# Substitutions in a minibinder against an LEA-2 domain protein

The starting design is a 79-residue, three-helix minibinder that sits against a mostly helical patch of its target, the late embryogenesis abundant protein LEA-2 subgroup domain-containing protein from a Chlorobiota bacterium. All structures and outcomes here are computed predictions, unverified by experiment.

Target sequence: MKEVQFRIGSVSGVSIGGVNVRGKSKVTDFSVSETIALANKVASKSLPLSITVNLEARNPNESVQGNGISMNGIATLRSMEWRLLIDGVPTISGIIQGPITLPAGGETVIIPITTEFNLFSVFEERGYAGMAKLAFALANPGSANVSVTVDAKPVIETFFGNMTYPDRITIIEKEFN

Starting design: QELDDLEREFSQRRADREILVEAFEENGYNLSEFERAKEFLREFLRGYEDAKDPGEDEALEIFERLFDLALEEYRRESQ

A model of the two together, with the target as the first chain:
């Protein structure tokens, strides 16, 4: 049995302080009301940053029939504990609850994680300018150097029983592991 | 139609000023934190700056002007 493989297919900012940042590309895309709302959240140190991490999973096993032998290559993701790291700093953790079918033959399955954390709870030590730069980078992936990774402990069910991952796996952008 | 546009803009700026004053009240007029909020906004919005956008930082300029006016009002009322 080959291991199920994971990668981060994409990361996108959703909102900061309740202000939608999807599709904003210039200062004039922010209203005065949105600017005031951000200021209020910053002043109160309650600035949730919401992002979506689109995980991609693939099952490279094949289903086989022949010579009196039949093997179902389907895998099922039963659950996956995950922890989100930004620039190597743990931010938030959660659990993906299955079942999620992972068809034989390596078809990519997208598993979205939408989550949020208070910027001041995790990154206050960067100072206000540092936190602002990080917020911008996460709202505009590809515009600045920011590292997003997920470490995880998946529980996979196969035809031959559960596939156990003894160690947590590191899921990174673009490369299946 | 032009009159409707002006009325809408005027209403929006009045509402924005009222929202800002309410935010000051909610935070106990903690002005040092609002000065830091301006720092955050400058740095955050700086990433969106485009040299070819002559509309420039209108939202940020309006916020800073409203902030300064609200601060002056607060200082007069609080003695």
């Amino acid at each position: 049995m080959k291991e199920v493989q994971f990668r981060i297919g994409s990361v996108s900012g959703v909102s900061i302080g309740g202000v939608n940042v999807r599709g904003k590309s210039k200062v004039t895309d922010f209203s005065v009301s949105e600017t005031i709302a951000l200021a209020n959240k910053v002043a109160s140190k309650s600035l949730p940053l919401s992002i979506t991490v689109n995980l991609e999973a693939r099952n490279p096993n094949e289903s086989v029939q022949g010579n009196g032998i039949s093997m179902n290559g389907i895998a099922t993701l039963r659950s996956m504990e995950w922890r989100l790291l930004i620039d190597g700093v743990p931010t938030i953790s959660g659990i993906i609850q299955g079942p999620i079918t992972l068809p034989a033959g390596g078809e990519t399955v997208i598993i979205p994680i939408t989550t949020e954390f208070n910027l001041f709870s995790v990154f206050e030590e960067r100072g206000y300018a540092g936190m602002a730069k990080l917020a911008f980078a996460l709202a505009n992936p590809g515009s600045a150097n920011v590292s997003v990774t997920v470490d995880a402990k998946p529980v996979i069910e196969t035809f031959f029983g559960n596939m156990t991952y003894p160690d947590r796996i590191t899921i990174i952008e673009k490369e299946f592991n | 139609q032009e009159l409707d546009d002006l009325e809408r803009e005027f209403s929006q700026r009045r509402a924005d000023r009222e929202i800002l004053v309410e935010a000051f009240e909610e935070n106990g007029y903690n002005l040092s934190e609002f000065e830091r909020a301006k720092e955050f906004l400058r740095e955050f919005l700086r990433g969106y700056e485009d040299a070819k956008d002559p509309g420039e930082d209108e939202a940020l300029e309006i916020f800073e002007r409203l902030f300064d006016l609200a601060l002056e009002e607060y200082r007069r009322e609080s003695q």

The binder's second helix presents three aromatic side chains. F40 and F44 settle among hydrophobic target residues, including I16, L38, V42 and F136, while Y48 lies along target K24 to V27 and hydrogen-bonds to target N140. The first helix crosses target V32, I36 and N40, and the third contributes I62 and F63. This is the initial working design, against which substitutions are compared until a variant replaces it.

1. The first step combines E43T and F63Y, and engagement with the target likely fades. In helix 2, T43 keeps the contact with target A129 and adds target A132 and K133. The ring at 63 leaves target T35, I36 and A39 for target V27 and F30, hydrogen-bonding to the latter's backbone. Binder N27 loses its hydrogen bond to target N40. Neither substitution can be blamed alone, and neither is kept.

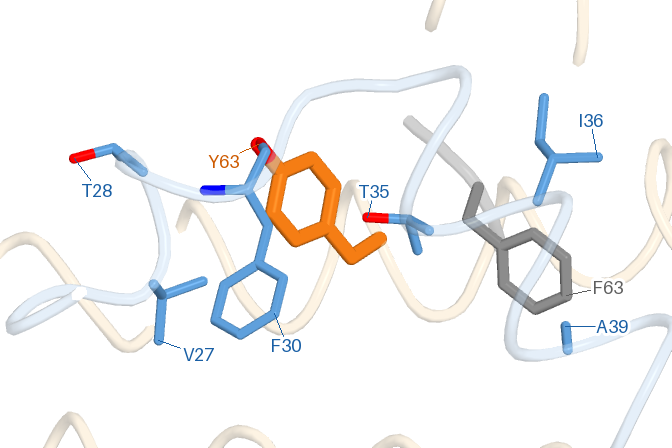
F63Y, with the old side chain gray, the new one orange and target residues, including F30, T35 and I36, blue. Dashes in these pictures mark polar contacts in a single prediction; some don't hold up in repeat predictions, and the text doesn't count them.

2. Once R36G and F63Y are introduced, predicted binding is neither tighter nor weaker. Glycine gives up most of the arginine's contact with target Y128, while Y63 again bonds to the backbone of target F30. Binder E56 gains a bond to the backbone of target V27, but binder N27 loses its bond. Gains and losses may cancel, and the working design stays.

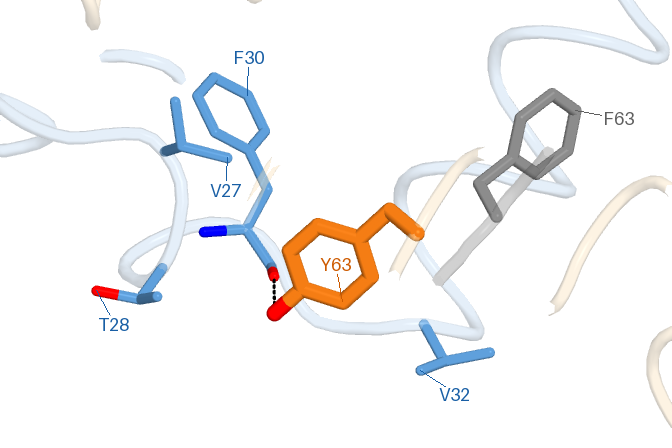
F63Y near target V27, F30 and V32, with the old binder laid onto the new pose.

3. Following E43Q, the binder is expected to bind far less tightly. E43 rests against target A129, but the variant cannot be placed reliably, so there are no new contacts to interpret. Lost charge is an incomplete explanation, since the variant carrying neutral T43 still docked. Glutamate stays.

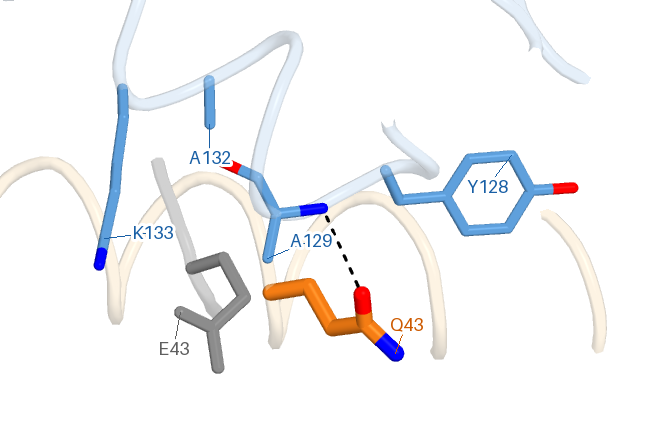
E43Q with target Y128, A129, A132 and K133.

4. The E33P and R36G variant is predicted to perform on par with the working design. P33 still touches target A43, but the glutamate's hydrogen bond to target Y128 disappears, along with the arginine's packing there. Those contacts appear dispensable, although small gains by binder F40 and F44 may compensate. The pair is set aside.

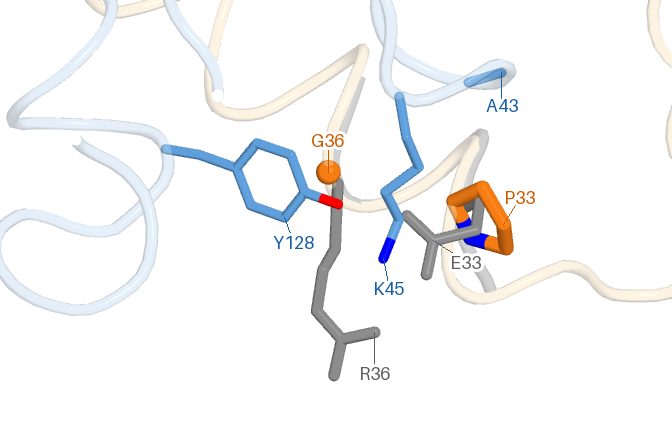
E33P and R36G with target A43, K45 and Y128.

5. If we introduce E33D, E39D, I62R and F63L, we see looser predicted binding. The shorter D33 loses the bond to target Y128, and position 39 remains peripheral. R62 gives up target V32, while L63 only grazes the surface. Reduced hydrophobic packing by helix 3 is a plausible cause, but the whole binder also shifts. None of these is kept.

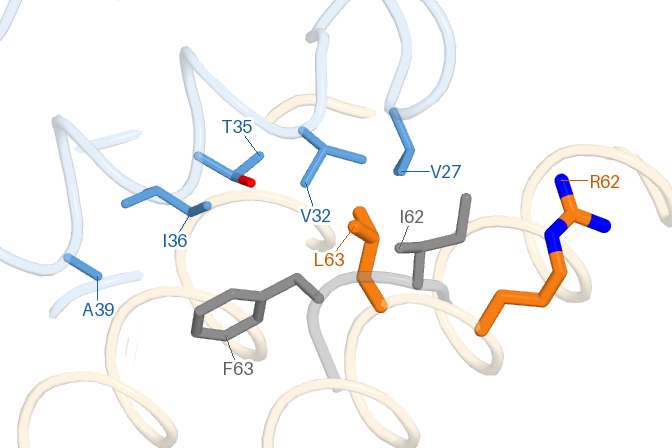
F63L and I62R with target V27, V32, T35, I36 and A39.

6. With S11I and E56Q, engagement likely remains steady. Position 11 makes no lasting contact as either residue, and position 56 loses only a glancing touch on target T28. Little changes at the interface, and the working design stands.

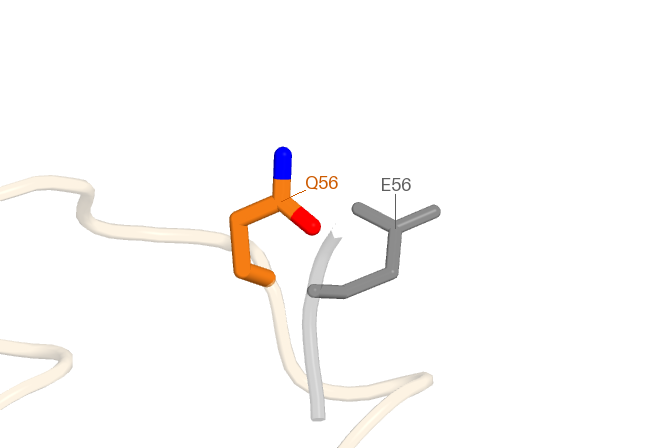
E56Q, with no target residue close enough to be drawn.

7. Once Q12A and L66P are in place, modelled affinity is about the same. Position 12 stays off the interface, and L66 only brushed target V32. Proline generally destabilizes helices, though no such cost is evident in this outcome. Neither substitution is carried forward.

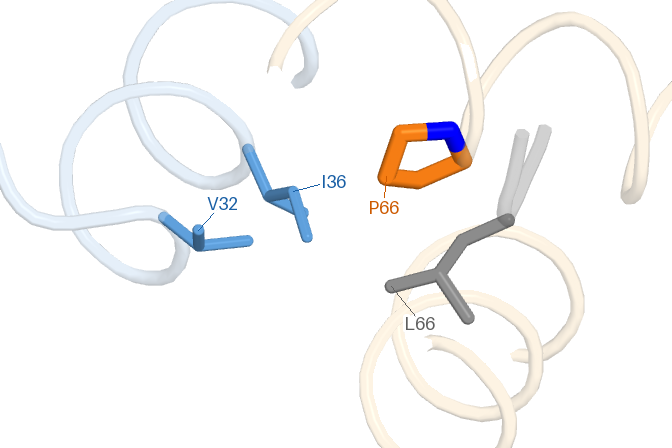
L66P with target V32 and I36.

8. Following E2G, Y29H, E49A and E56Q, the binder is predicted to bind more tightly. In the binder's loop, H29 reaches target A43 and S44, where tyrosine had no stable contact. Q56 now hydrogen-bonds to the backbone of target V27 and T28 and to that threonine's side chain. Positions 2 and 49 gain nothing. The contacts point to H29 and Q56, although E56Q made no such bonds in step 6, so its setting seems to matter. All four enter the working design.

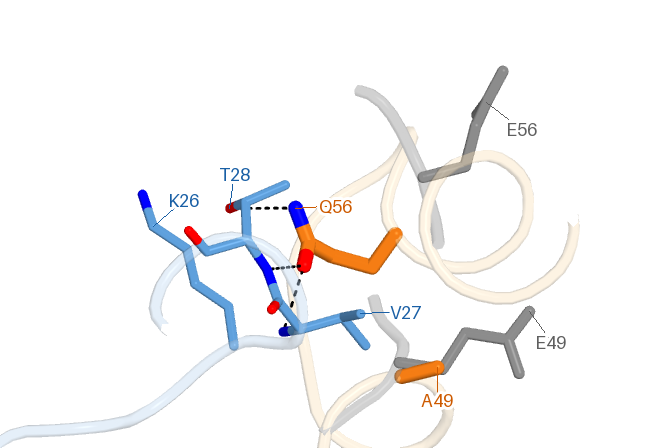
E56Q and E49A with target K26, V27 and T28.

9. The R13L and A59V variant is computed to perform worse than the working design. Position 13 remains away from the target. V59 keeps target V27 and adds target T28, but binder Q56 loses its bond to that threonine's side chain. The branched valine may crowd a useful polar contact. Both are dropped.

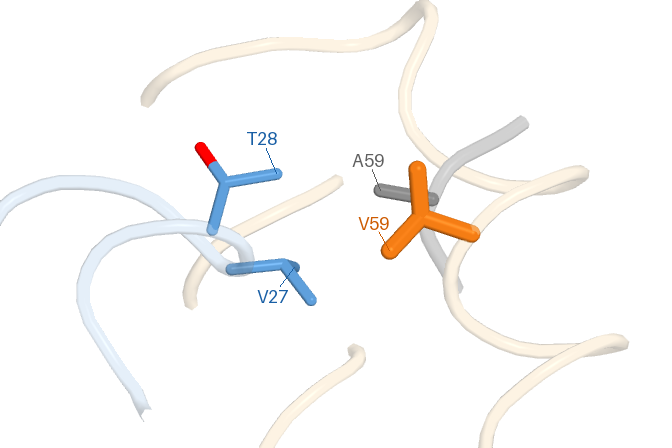
A59V with target V27 and T28.

10. Introducing A23S gives tighter predicted binding. The alanine in helix 1 only skimmed target I36 and N40, whereas serine rests against the former and hydrogen-bonds to the latter. The gain probably comes from placing a small hydroxyl group beside the target's amide. S23 joins the working design.

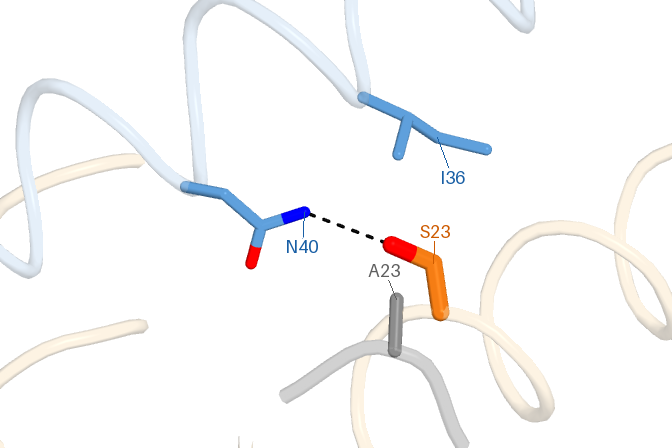
A23S with target I36 and N40.

11. With R36G alone, engagement likely intensifies. Packing against target Y128 largely disappears, and binder F63 picks up target S31. These contacts do not readily explain the gain. R36G brought no net benefit in steps 2 and 4, with other partners and an earlier design, but it is now kept.

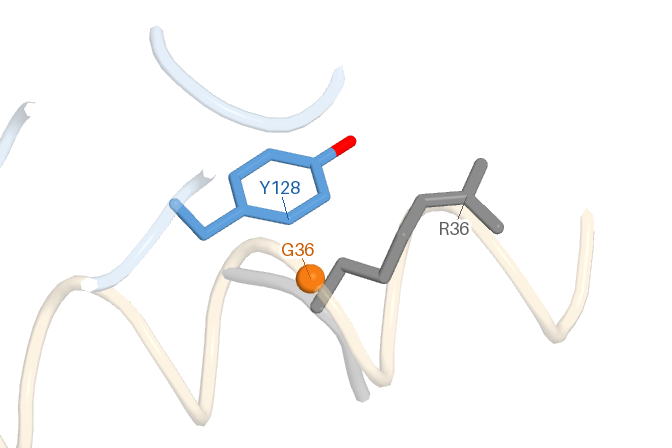
R36G with target Y128.

12. Once L41M and F63Y are introduced, the design becomes a tighter binder in the model. Flexible M41 covers the same target residues as leucine: T35, L38 and A39. Y63 retains the ring's packing on target V27, V32 and T35 and adds hydrogen bonds to the backbone of target F30, S31 and V32. Its hydroxyl plausibly helps, but its share is not isolated, and the F63Y variants of steps 1 and 2 did not improve. Both are carried forward.

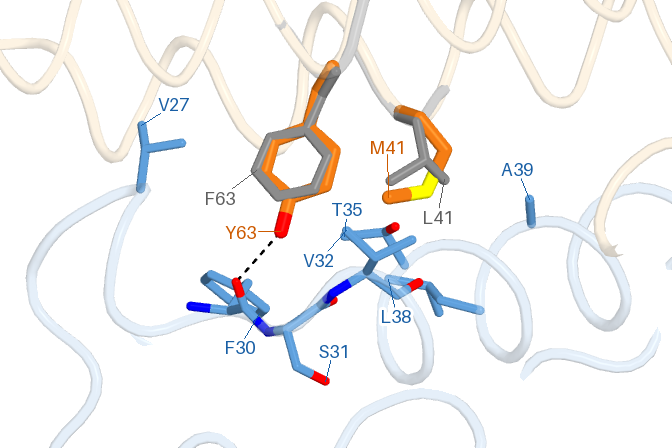
F63Y and L41M with target residues including F30, S31, V32 and L38.

13. Following D16N, the binder is expected to bind about as tightly as the working design. Both side chains lie against target V32, suggesting that charge matters little here. D16 stays.

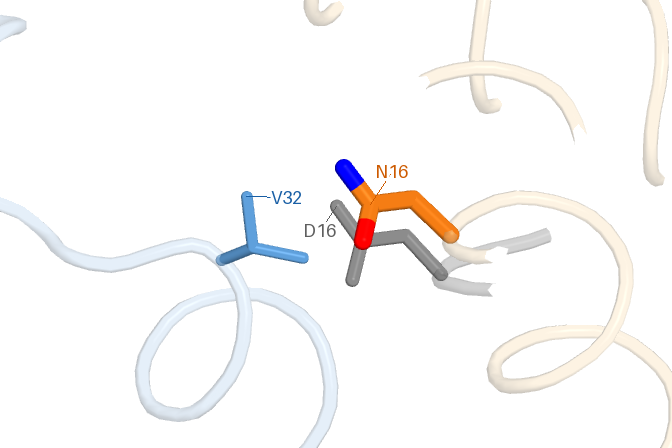
D16N with target V32.

14. The E39I, F44H, G47Y and Q56W variant is predicted to perform far worse. It has no dependable placement, so explanations rest on the old contacts. Polar histidine may suit the hydrophobic pocket around target F30, L38 and F136 poorly, and tryptophan is unlikely to reproduce the glutamine's hydrogen bonds. Replacing E39 beside target Y128 and A129, or adding bulk at 47, could also contribute. All are discarded.

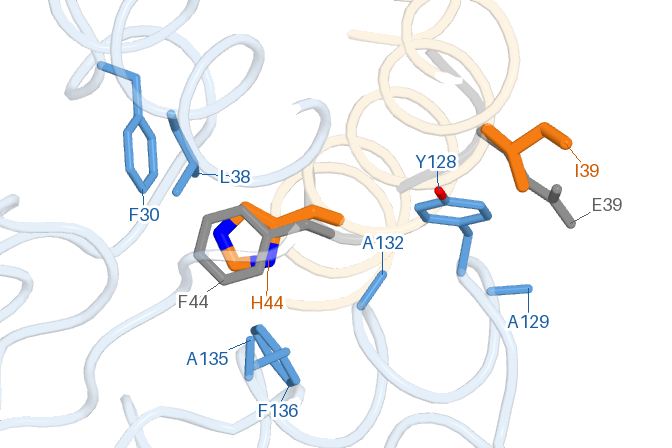
F44H and E39I with target residues including F30, L38, Y128 and F136.

15. If we introduce H29Y, G47L, Y48L and Y63K, we see much looser predicted binding. L48 loses the bond to target N140 and the contacts with target K24, K26 and V27. K63 keeps only target V27 and the backbone bond to target F30. Y29 still bonds to target N40, though binder N27 no longer does. L47 gains packing on target K133 and F136, apparently too little to offset the tyrosines lost at 48 and 63. The working design is unchanged.

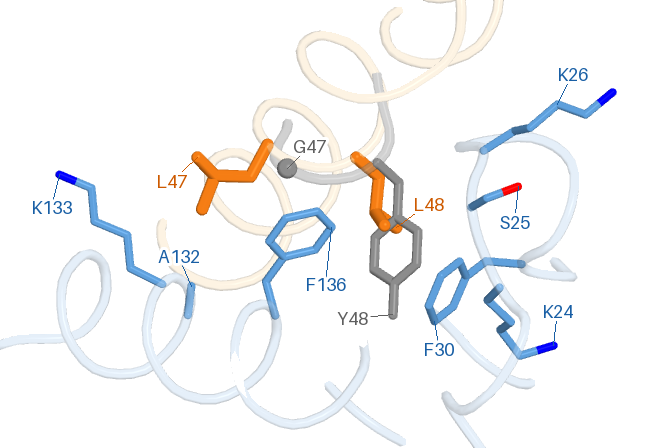
Y48L and G47L with target residues including K24, S25, F30, K133 and F136.

The best design overall comes from step 12 and is predicted to bind far better than the start. It carries E2G, A23S, Y29H, R36G, L41M, E49A, E56Q and F63Y.

Final design: QGLDDLEREFSQRRADREILVESFEENGHNLSEFEGAKEFMREFLRGYADAKDPGQDEALEIYERLFDLALEEYRRESQ

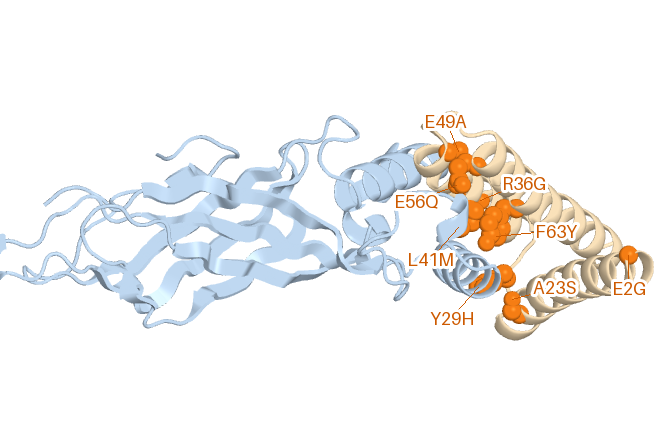
The final complex, with the target pale blue, the binder pale orange and side chains that differ from the start as orange spheres.

For this target, the predictions favor an aromatic core of binder F40, F44 and Y48, supported by hydrophobic side chains at 41 and 45. Around it, they favor well-placed hydrogen-bonding groups: serine at 23 and histidine at 29 facing target N40, glutamine at 56 facing target V27 and T28, and tyrosine at 63 facing the backbone of target F30 to V32. Binder position 36 needs no long side chain. Only A23S and R36G show gains on their own, and the benefit of a substitution can depend on the rest of the design.

The predictions disfavor glutamine at binder position 43. Less certainly, because these changes came in groups, they argue against replacing the aromatics at 44, 48 or 63 with polar or aliphatic residues, and against adding bulk at 56 or 59.